Student: What is the target, and where does the binder sit on it?

Tutor: It is a putative pre-16S rRNA nuclease from the Bacteroidota/Chlorobiota group, possibly just one domain. The site is mostly helical, bordered by loops and a short stretch of strand. Every structure and outcome we discuss is predicted by computer rather than measured.

Student: Here is the target sequence: MSTLSSEARVVGIDVGTKRVGVAVADPLRLFAQPHGTYAPDEALDVLQALRDADGIARIVVGWPLTEEGTAEEATEMVEAYVERIREALGTVEVAREDERYTSEIAKDLLREAGVSQPGRYDKGRVDAAAAAVILQGFLNRTG

The starting binder is a nanobody, numbered sequentially along its chain: QVQLQESGGGLVQPGGSLRLSCAASGTTVSLNIMGWYRQAPGKERELVASIFNWGMTLYAESVEGRFTISRDNVKNTLYLQMNSLKPEDTAMYYCRDFNTNSWGQGTQVTVSS

Predicted structure:
Amino acid sequence: MSTLSSEARVVGIDVGTKRVGVAVADPLRLFAQPHGTYAPDEALDVLQALRDADGIARIVVGWPLTEEGTAEEATEMVEAYVERIREALGTVEVAREDERYTSEIAKDLLREAGVSQPGRYDKGRVDAAAAAVILQGFLNRTG
Amino acid sequence: QVQLQESGGGLVQPGGSLRLSCAASGTTVSLNIMGWYRQAPGKERELVASIFNWGMTLYAESVEGRFTISRDNVKNTLYLQMNSLKPEDTAMYYCRDFNTNSWGQGTQVTVSS
């Protein structure tokens, strides 16, 4: 068994129609850090570069569910993007991070800051931060 | 269980400074999104500042440039440095851990001459 897979990076993404936020965990999988915000095609290139440089053990995807557990249009968009990831990266483990609970308020604060103070908290910075919130939630639960 | 204990509040004159502390147990400040809220009598609780595990900070517009949120990972403690205090900063200040949705019991800050 190769130890490369246990040291490969865990990556978080926040999928949108026009922008994809990307975050990466440190090699020890303790801390998530924003990586950047990219157009959807560009983010696939970034993921390929991350895989080629360090390996990717898992991609954590924010899953936009309602409190009833449904969010049909947003879910379909996310599922479609996951399939594009699999096409671009080959076999990679994808984990869903349910956004309904503990991290939701933090993401709302980020979105609100981007609206109220757009010069200080631009959309790119906010989207990459949202991906890091998603990834950190996963790391805290599984770690 | 998570416990958050605020301290450092008090009475201060306008233009003065205070440093609030929030000692945490049962949670790790450096891994979580942490924040400070405040509530003046008869008003809703409002966000003052927050800090993300990677170091990004958010500030309410009313305190930007005057307040600084920070943390000490060894002491597992969150801080709020408050400078150039104004009477409208008078409130009960609360520490919050967003990941556990935990709150402290608050520390009073009163700014008056």

What happens with L31P+L58H?

Tutor: It is a large predicted loss against the starting design. Originally, the binder's Leu31 in CDR1 touches the target's Phe31, and Leu58 in CDR2 rests against the target's Leu109, Leu110 and Tyr121. The variant has no reliable docked position. Proline may constrain the loop, and histidine is polar for that greasy patch, but their effects cannot be separated.

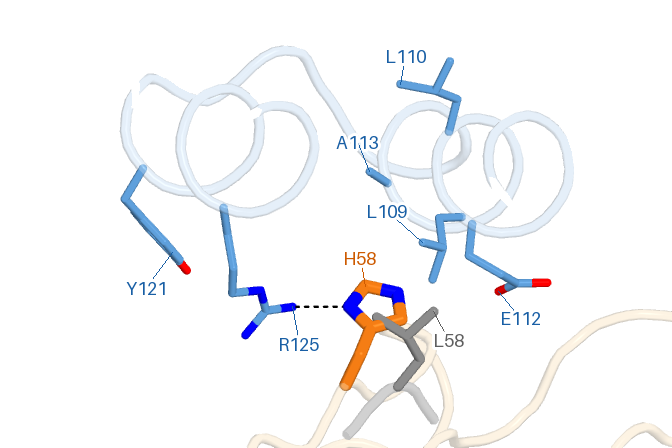
L58H near the target's Leu109, Leu110 and Tyr121, with the old side chain gray, the new one orange and target residues blue. Here and below, any dashes link polar atoms that lie close in one sampled model; a bond that most other predictions lack is treated as absent in the text.

Student: What about M56L, in CDR2?

Tutor: That underperforms badly in silico. Met56 reaches the target's Leu110, Tyr121 and Arg125, while the leucine version cannot be placed with confidence. Both are hydrophobic, so methionine's flexible, unbranched shape probably matters.

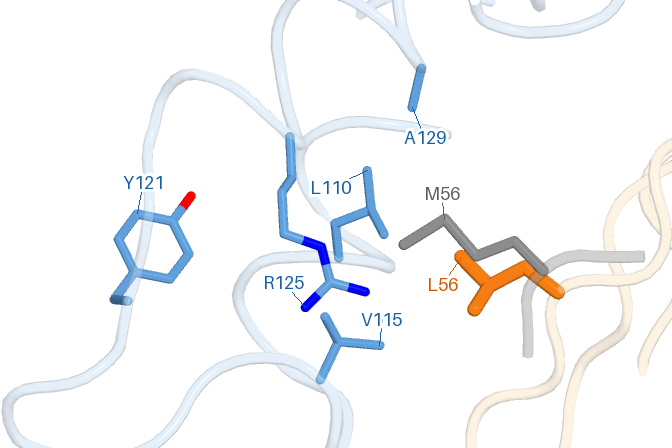
M56L beside the target's Leu110, Tyr121 and Arg125.

Student: And W54A, in the same loop?

Tutor: The calculation strongly disfavors it. Trp54 covers the target's Gln33, Pro34, Ala129 and Ala132, and with alanine no dependable complex emerges. A lone methyl group presumably leaves that largely nonpolar surface uncovered.

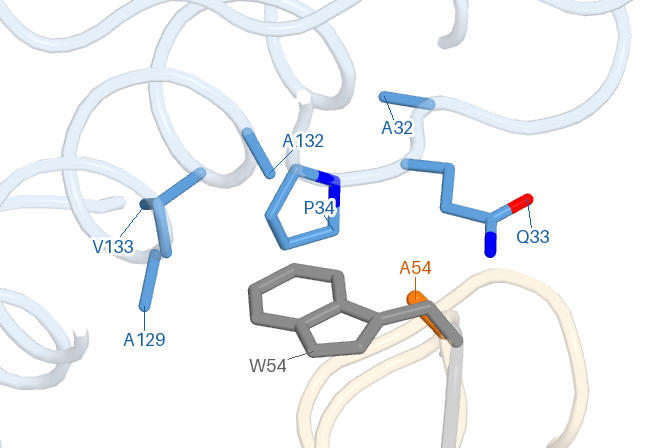
W54A laid onto the earlier design's pose, near the target's Gln33, Pro34, Ala129 and Ala132.

Student: How does R96K fare?

Tutor: It is far inferior by the score. Arg96 in CDR3 leans on the target's Ile105, and with lysine the binder's placement becomes uncertain. The positive charge is kept, and that contact alone does not explain so large a drop.

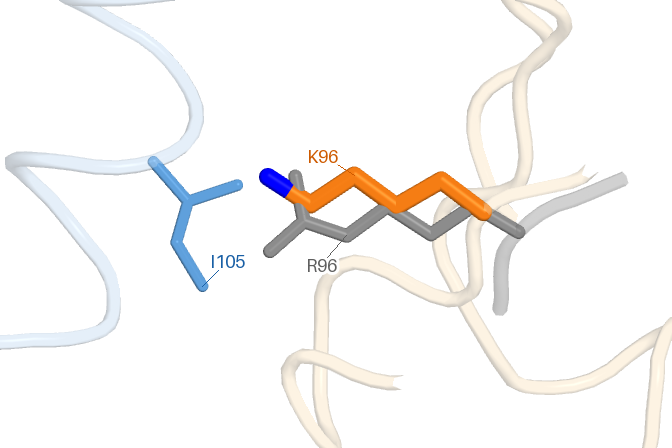
R96K beside the target's Ile105.

Student: What does Y59S do?

Tutor: It makes a poorer predicted binder. Tyr59 in CDR2 hydrogen-bonds through its backbone to the target's Gln117 and Tyr121, while the serine variant lacks a trustworthy pose. Serine has the same backbone atoms, so any effect on those bonds is presumably indirect.

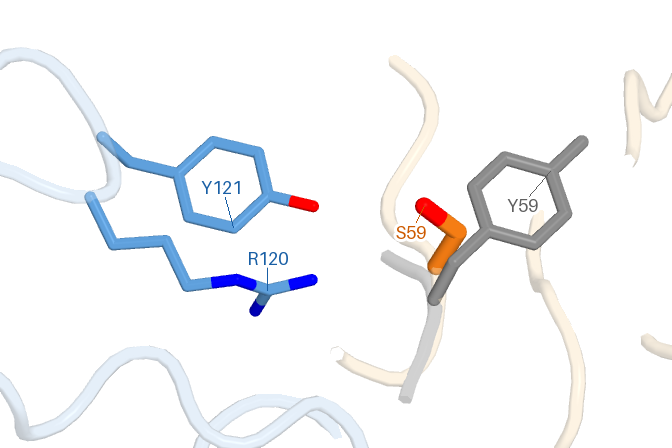
Y59S near the target's Arg120 and Tyr121.

Student: And Y59M at that position?

Tutor: This too is a predicted loss. The model no longer settles on a complex, so the backbone bonds to the target's Gln117 and Tyr121 cannot be confirmed. A longer, greasier side chain than serine is not enough, and the contacts do not say why.

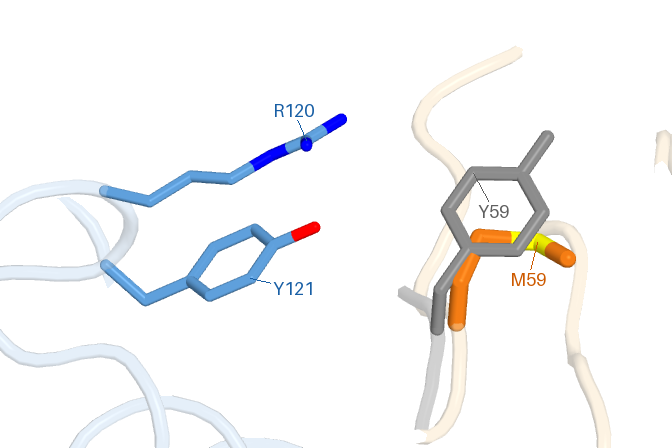
Y59M near the target's Arg120 and Tyr121.

Student: What comes of L58W?

Tutor: A much poorer predicted binder. Leucine's fit against the target's Leu109, Leu110 and Tyr121 gives way to uncertain docking. Tryptophan is hydrophobic too, but its broad ring system may be too bulky here.

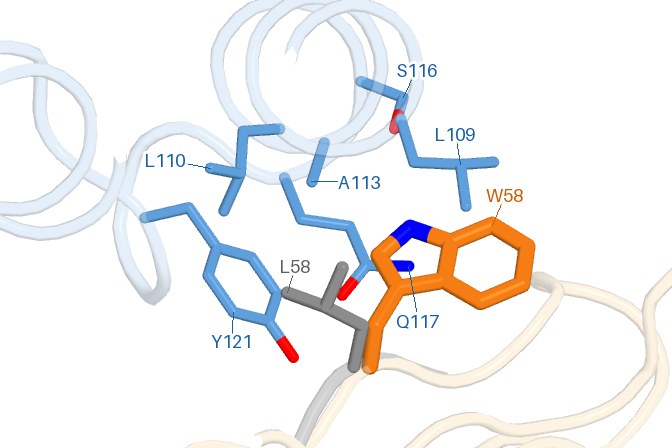
L58W among the target's Leu109, Leu110, Ala113 and Tyr121.

Student: How about S30G+W54F?

Tutor: It outperforms the starting design in silico and becomes the best design so far. Phe54 keeps tryptophan's contacts with the target's Pro34, Ala129 and Ala132, trading Gln33 for Val133. In CDR1, Ser30 only grazes the target's Phe31, and Gly30 has no consistent contact.

Elsewhere, the binder's Glu61 now meets the target's Gln117 and its Asn99 meets Thr102, while its Asn53 loses a hydrogen bond to the backbone of the target's Ala32. The smaller ring may seat better, but neither edit can be credited alone. Both carry forward.

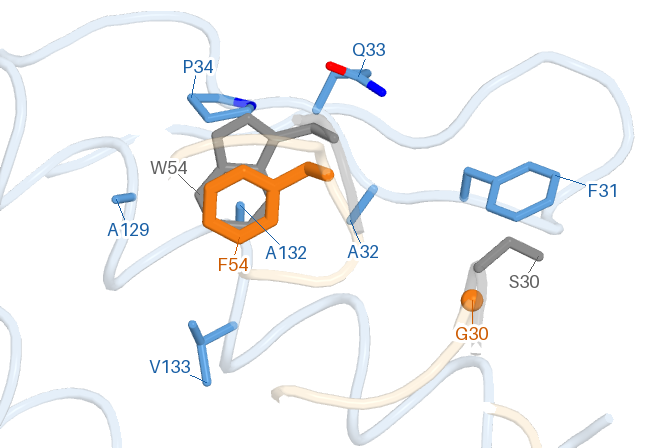
S30G+W54F near the target's Phe31, Pro34, Ala129, Ala132 and Val133.

Student: From there, what does L58S do?

Tutor: It is heavily disfavored by the calculation. In the best design so far, Leu58 touches the target's Ala113 as well as Leu109, Leu110 and Tyr121. Serine yields no credible complex, probably being too small and polar for that patch.

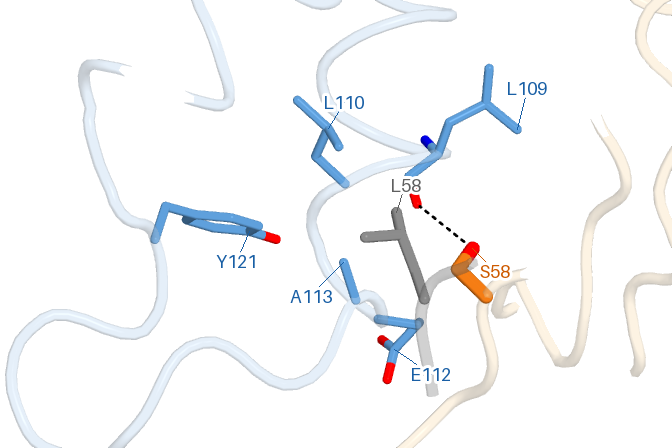
L58S facing the target's Leu109, Leu110, Ala113 and Tyr121.

Student: And L58G?

Tutor: The predicted loss is again large, and the binding arrangement is unresolved. Glycine offers no side chain to those same target residues and may also loosen the backbone. With serine and tryptophan, this suggests a need for a medium-sized hydrophobic residue.

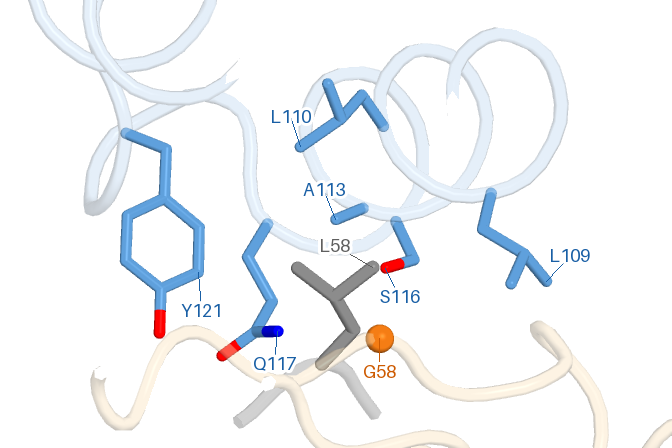
L58G facing the target's Leu109, Leu110, Ala113 and Tyr121.

Student: What happens with F52H?

Tutor: By the score, it is greatly inferior. Phe52 in CDR2 lies against the target's Leu110 and Val133, but the histidine version finds no convincing position. Histidine keeps a flat ring, yet its polar nitrogens probably suit these aliphatic neighbors poorly.

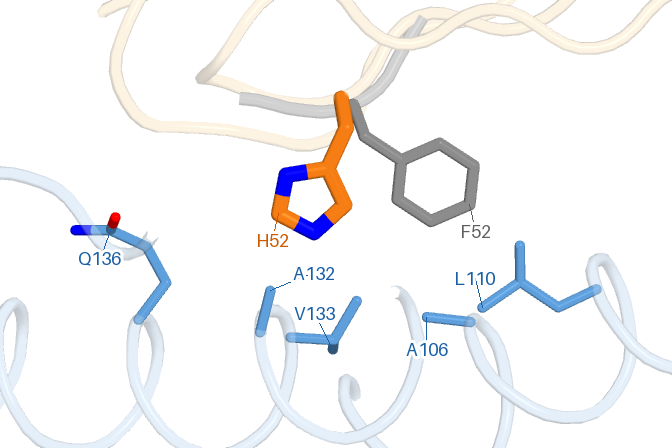
F52H laid onto the earlier design's pose, near the target's Leu110 and Val133.

Student: What about F52K?

Tutor: It also underperforms by a wide margin in silico, with no reliable pose. Lysine would replace the ring against the target's Leu110 and Val133 with a flexible, charged chain. Both edits at this position are consistent with a preference for nonpolar bulk.

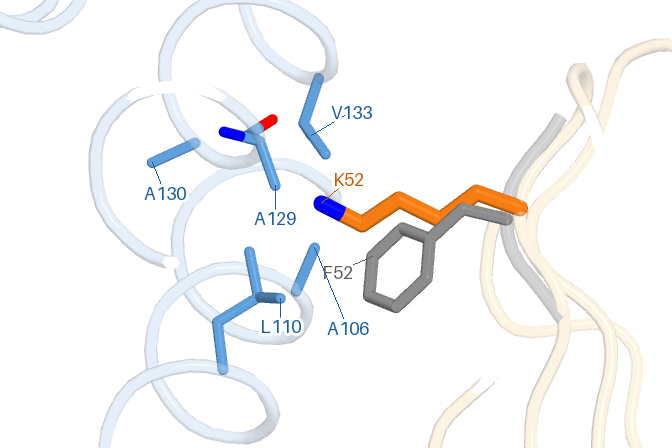
F52K laid onto the earlier design's pose, near the target's Ala106, Leu110 and Val133.

Student: How does Y59T+N99Q compare?

Tutor: It is about level by the score, so neither edit is kept. Thr59 preserves the backbone hydrogen bonds to the target's Gln117 and Tyr121, and Gln99 in CDR3 touches the target's Thr102 as asparagine does. The binder's Met56 also regains contact with Tyr121.

So those bonds need no tyrosine ring, at least in this design. Why threonine passes where serine and methionine do not is unclear, especially as those sit in the starting background.

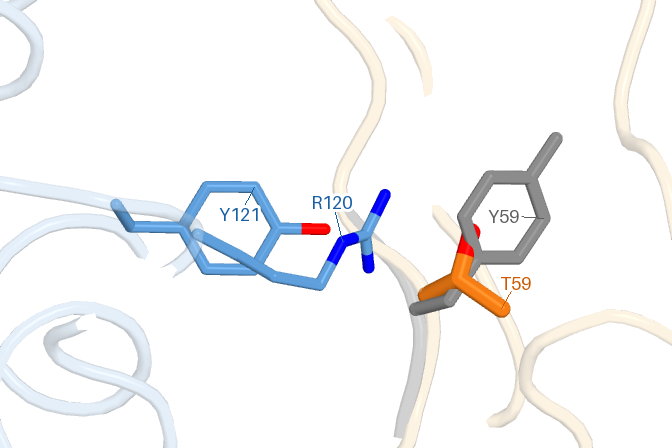
Y59T near the target's Arg120 and Tyr121.

Student: What is the result of N32D+F54L?

Tutor: The calculation disfavors it sharply. Beforehand, Asn32 in CDR1 just brushes the target's Asn140, and Phe54 covers Pro34, Ala129, Ala132 and Val133. Afterwards, the docking is too uncertain to read. Losing the flat ring, adding a negative charge, or both could be responsible.

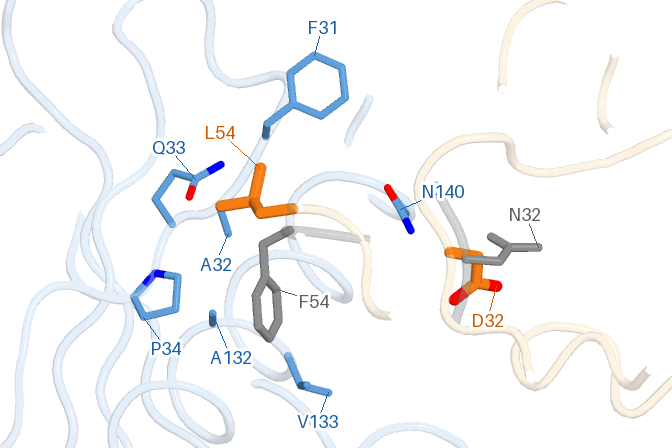
N32D+F54L laid onto the earlier design's pose, near the target's Pro34, Ala132, Val133 and Asn140.

Student: And M56I+L58V?

Tutor: That pair gives a far poorer predicted binder, without a well-defined complex. Met56 and Leu58 normally share the target's Leu110, with methionine also reaching Arg125 and leucine reaching Leu109, Ala113 and Tyr121. Both replacements branch close to the backbone and may lack that reach, though the blame cannot be divided.

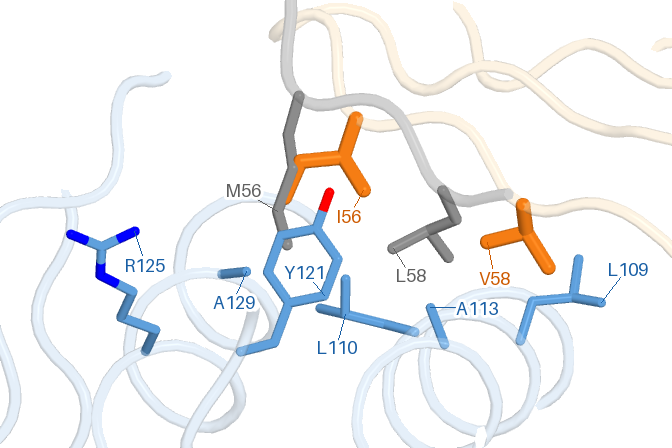
M56I+L58V near the target's Leu109, Leu110, Tyr121 and Arg125.

Student: What does F54K give?

Tutor: A steep predicted loss. The ring against the target's Pro34, Ala129, Ala132 and Val133 is gone, and the binder has no assured placement. Those side chains offer nothing to balance lysine's charge, which plausibly adds to the cost.

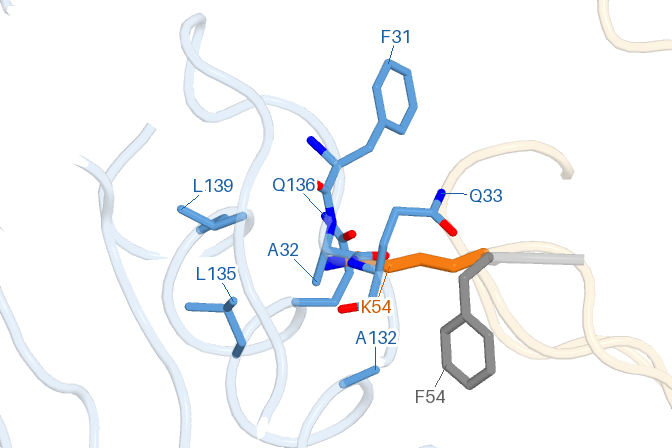
F54K laid onto the earlier design's pose, near the target's Gln33, Ala132 and Gln136.

Student: How does N32Y do?

Tutor: It is superior by the score and becomes the best design so far. Where asparagine only skims the target's Asn140, Tyr32 lies against Thr102, Val133 and Gln136. The binder's Asn99 loses its contact with Thr102, but the ring's added coverage seems to outweigh that.

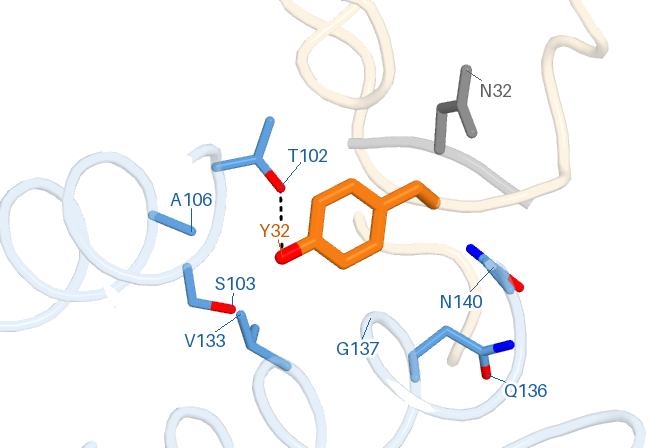
N32Y near the target's Thr102, Val133, Gln136 and Asn140.

Student: With that tyrosine in place, what about N53S?

Tutor: It brings a predicted gain and is kept. Ser53 in CDR2 touches and hydrogen-bonds to the target's Gln136, just as asparagine does. The new feature is a hydrogen bond from the binder's Tyr32 to the backbone of the target's Thr102. Perhaps the shorter side chain lets that tyrosine settle more favorably.

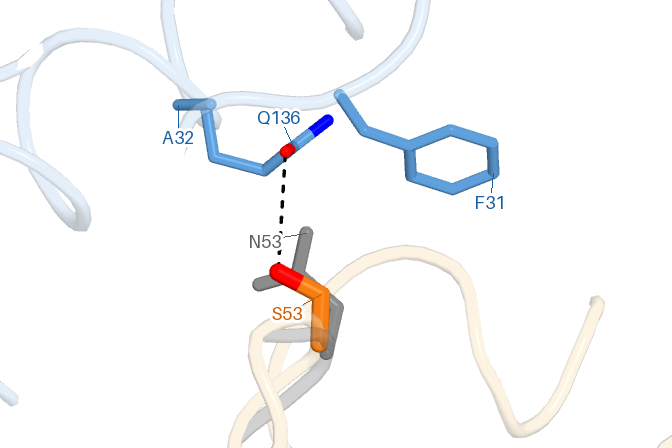
N53S near the target's Phe31, Ala32 and Gln136.

Student: Which design is best overall?

Tutor: The one carrying S30G+N32Y+N53S+W54F. It is a far better predicted binder than the start, with a confidently modelled interface.

Its sequence is: QVQLQESGGGLVQPGGSLRLSCAASGTTVGLYIMGWYRQAPGKERELVASIFSFGMTLYAESVEGRFTISRDNVKNTLYLQMNSLKPEDTAMYYCRDFNTNSWGQGTQVTVSS

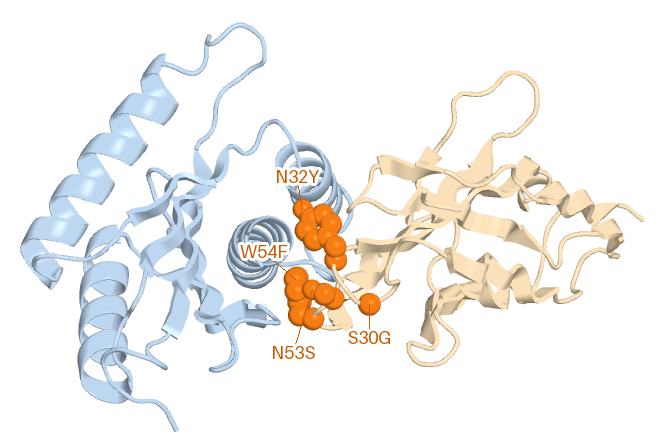
The whole final complex, with the target pale blue, the binder pale orange and side chains that differ from the start as orange spheres.

Student: So what does this target want from a binder?

Tutor: The predictions favor a hydrophobic CDR2 with closely matched shapes. That means Phe52 against the target's Leu110 and Val133, and an aromatic residue at binder position 54, phenylalanine in the best design, over Pro34, Ala129, Ala132 and Val133. They also favor a flexible Met56 reaching the target's Leu110 and Arg125, and Leu58 against Leu109, Leu110, Ala113 and Tyr121.

Around that core, they favor the binder's Tyr32 reaching the target's Thr102, a small polar Ser53 bonding to Gln136, and tyrosine or possibly threonine at position 59, whose backbone bonds to Gln117 and Tyr121. The binder's Leu47 and Phe98 add nonpolar contact with the target's Leu109, and its Glu64 forms a salt bridge with Arg120, though no edit tests these.

The predictions argue against polar or charged side chains on the hydrophobic patches, shrinking position 54 to alanine, and making position 58 much larger or smaller. Even seemingly mild edits, such as M56L and R96K, are computed to be costly.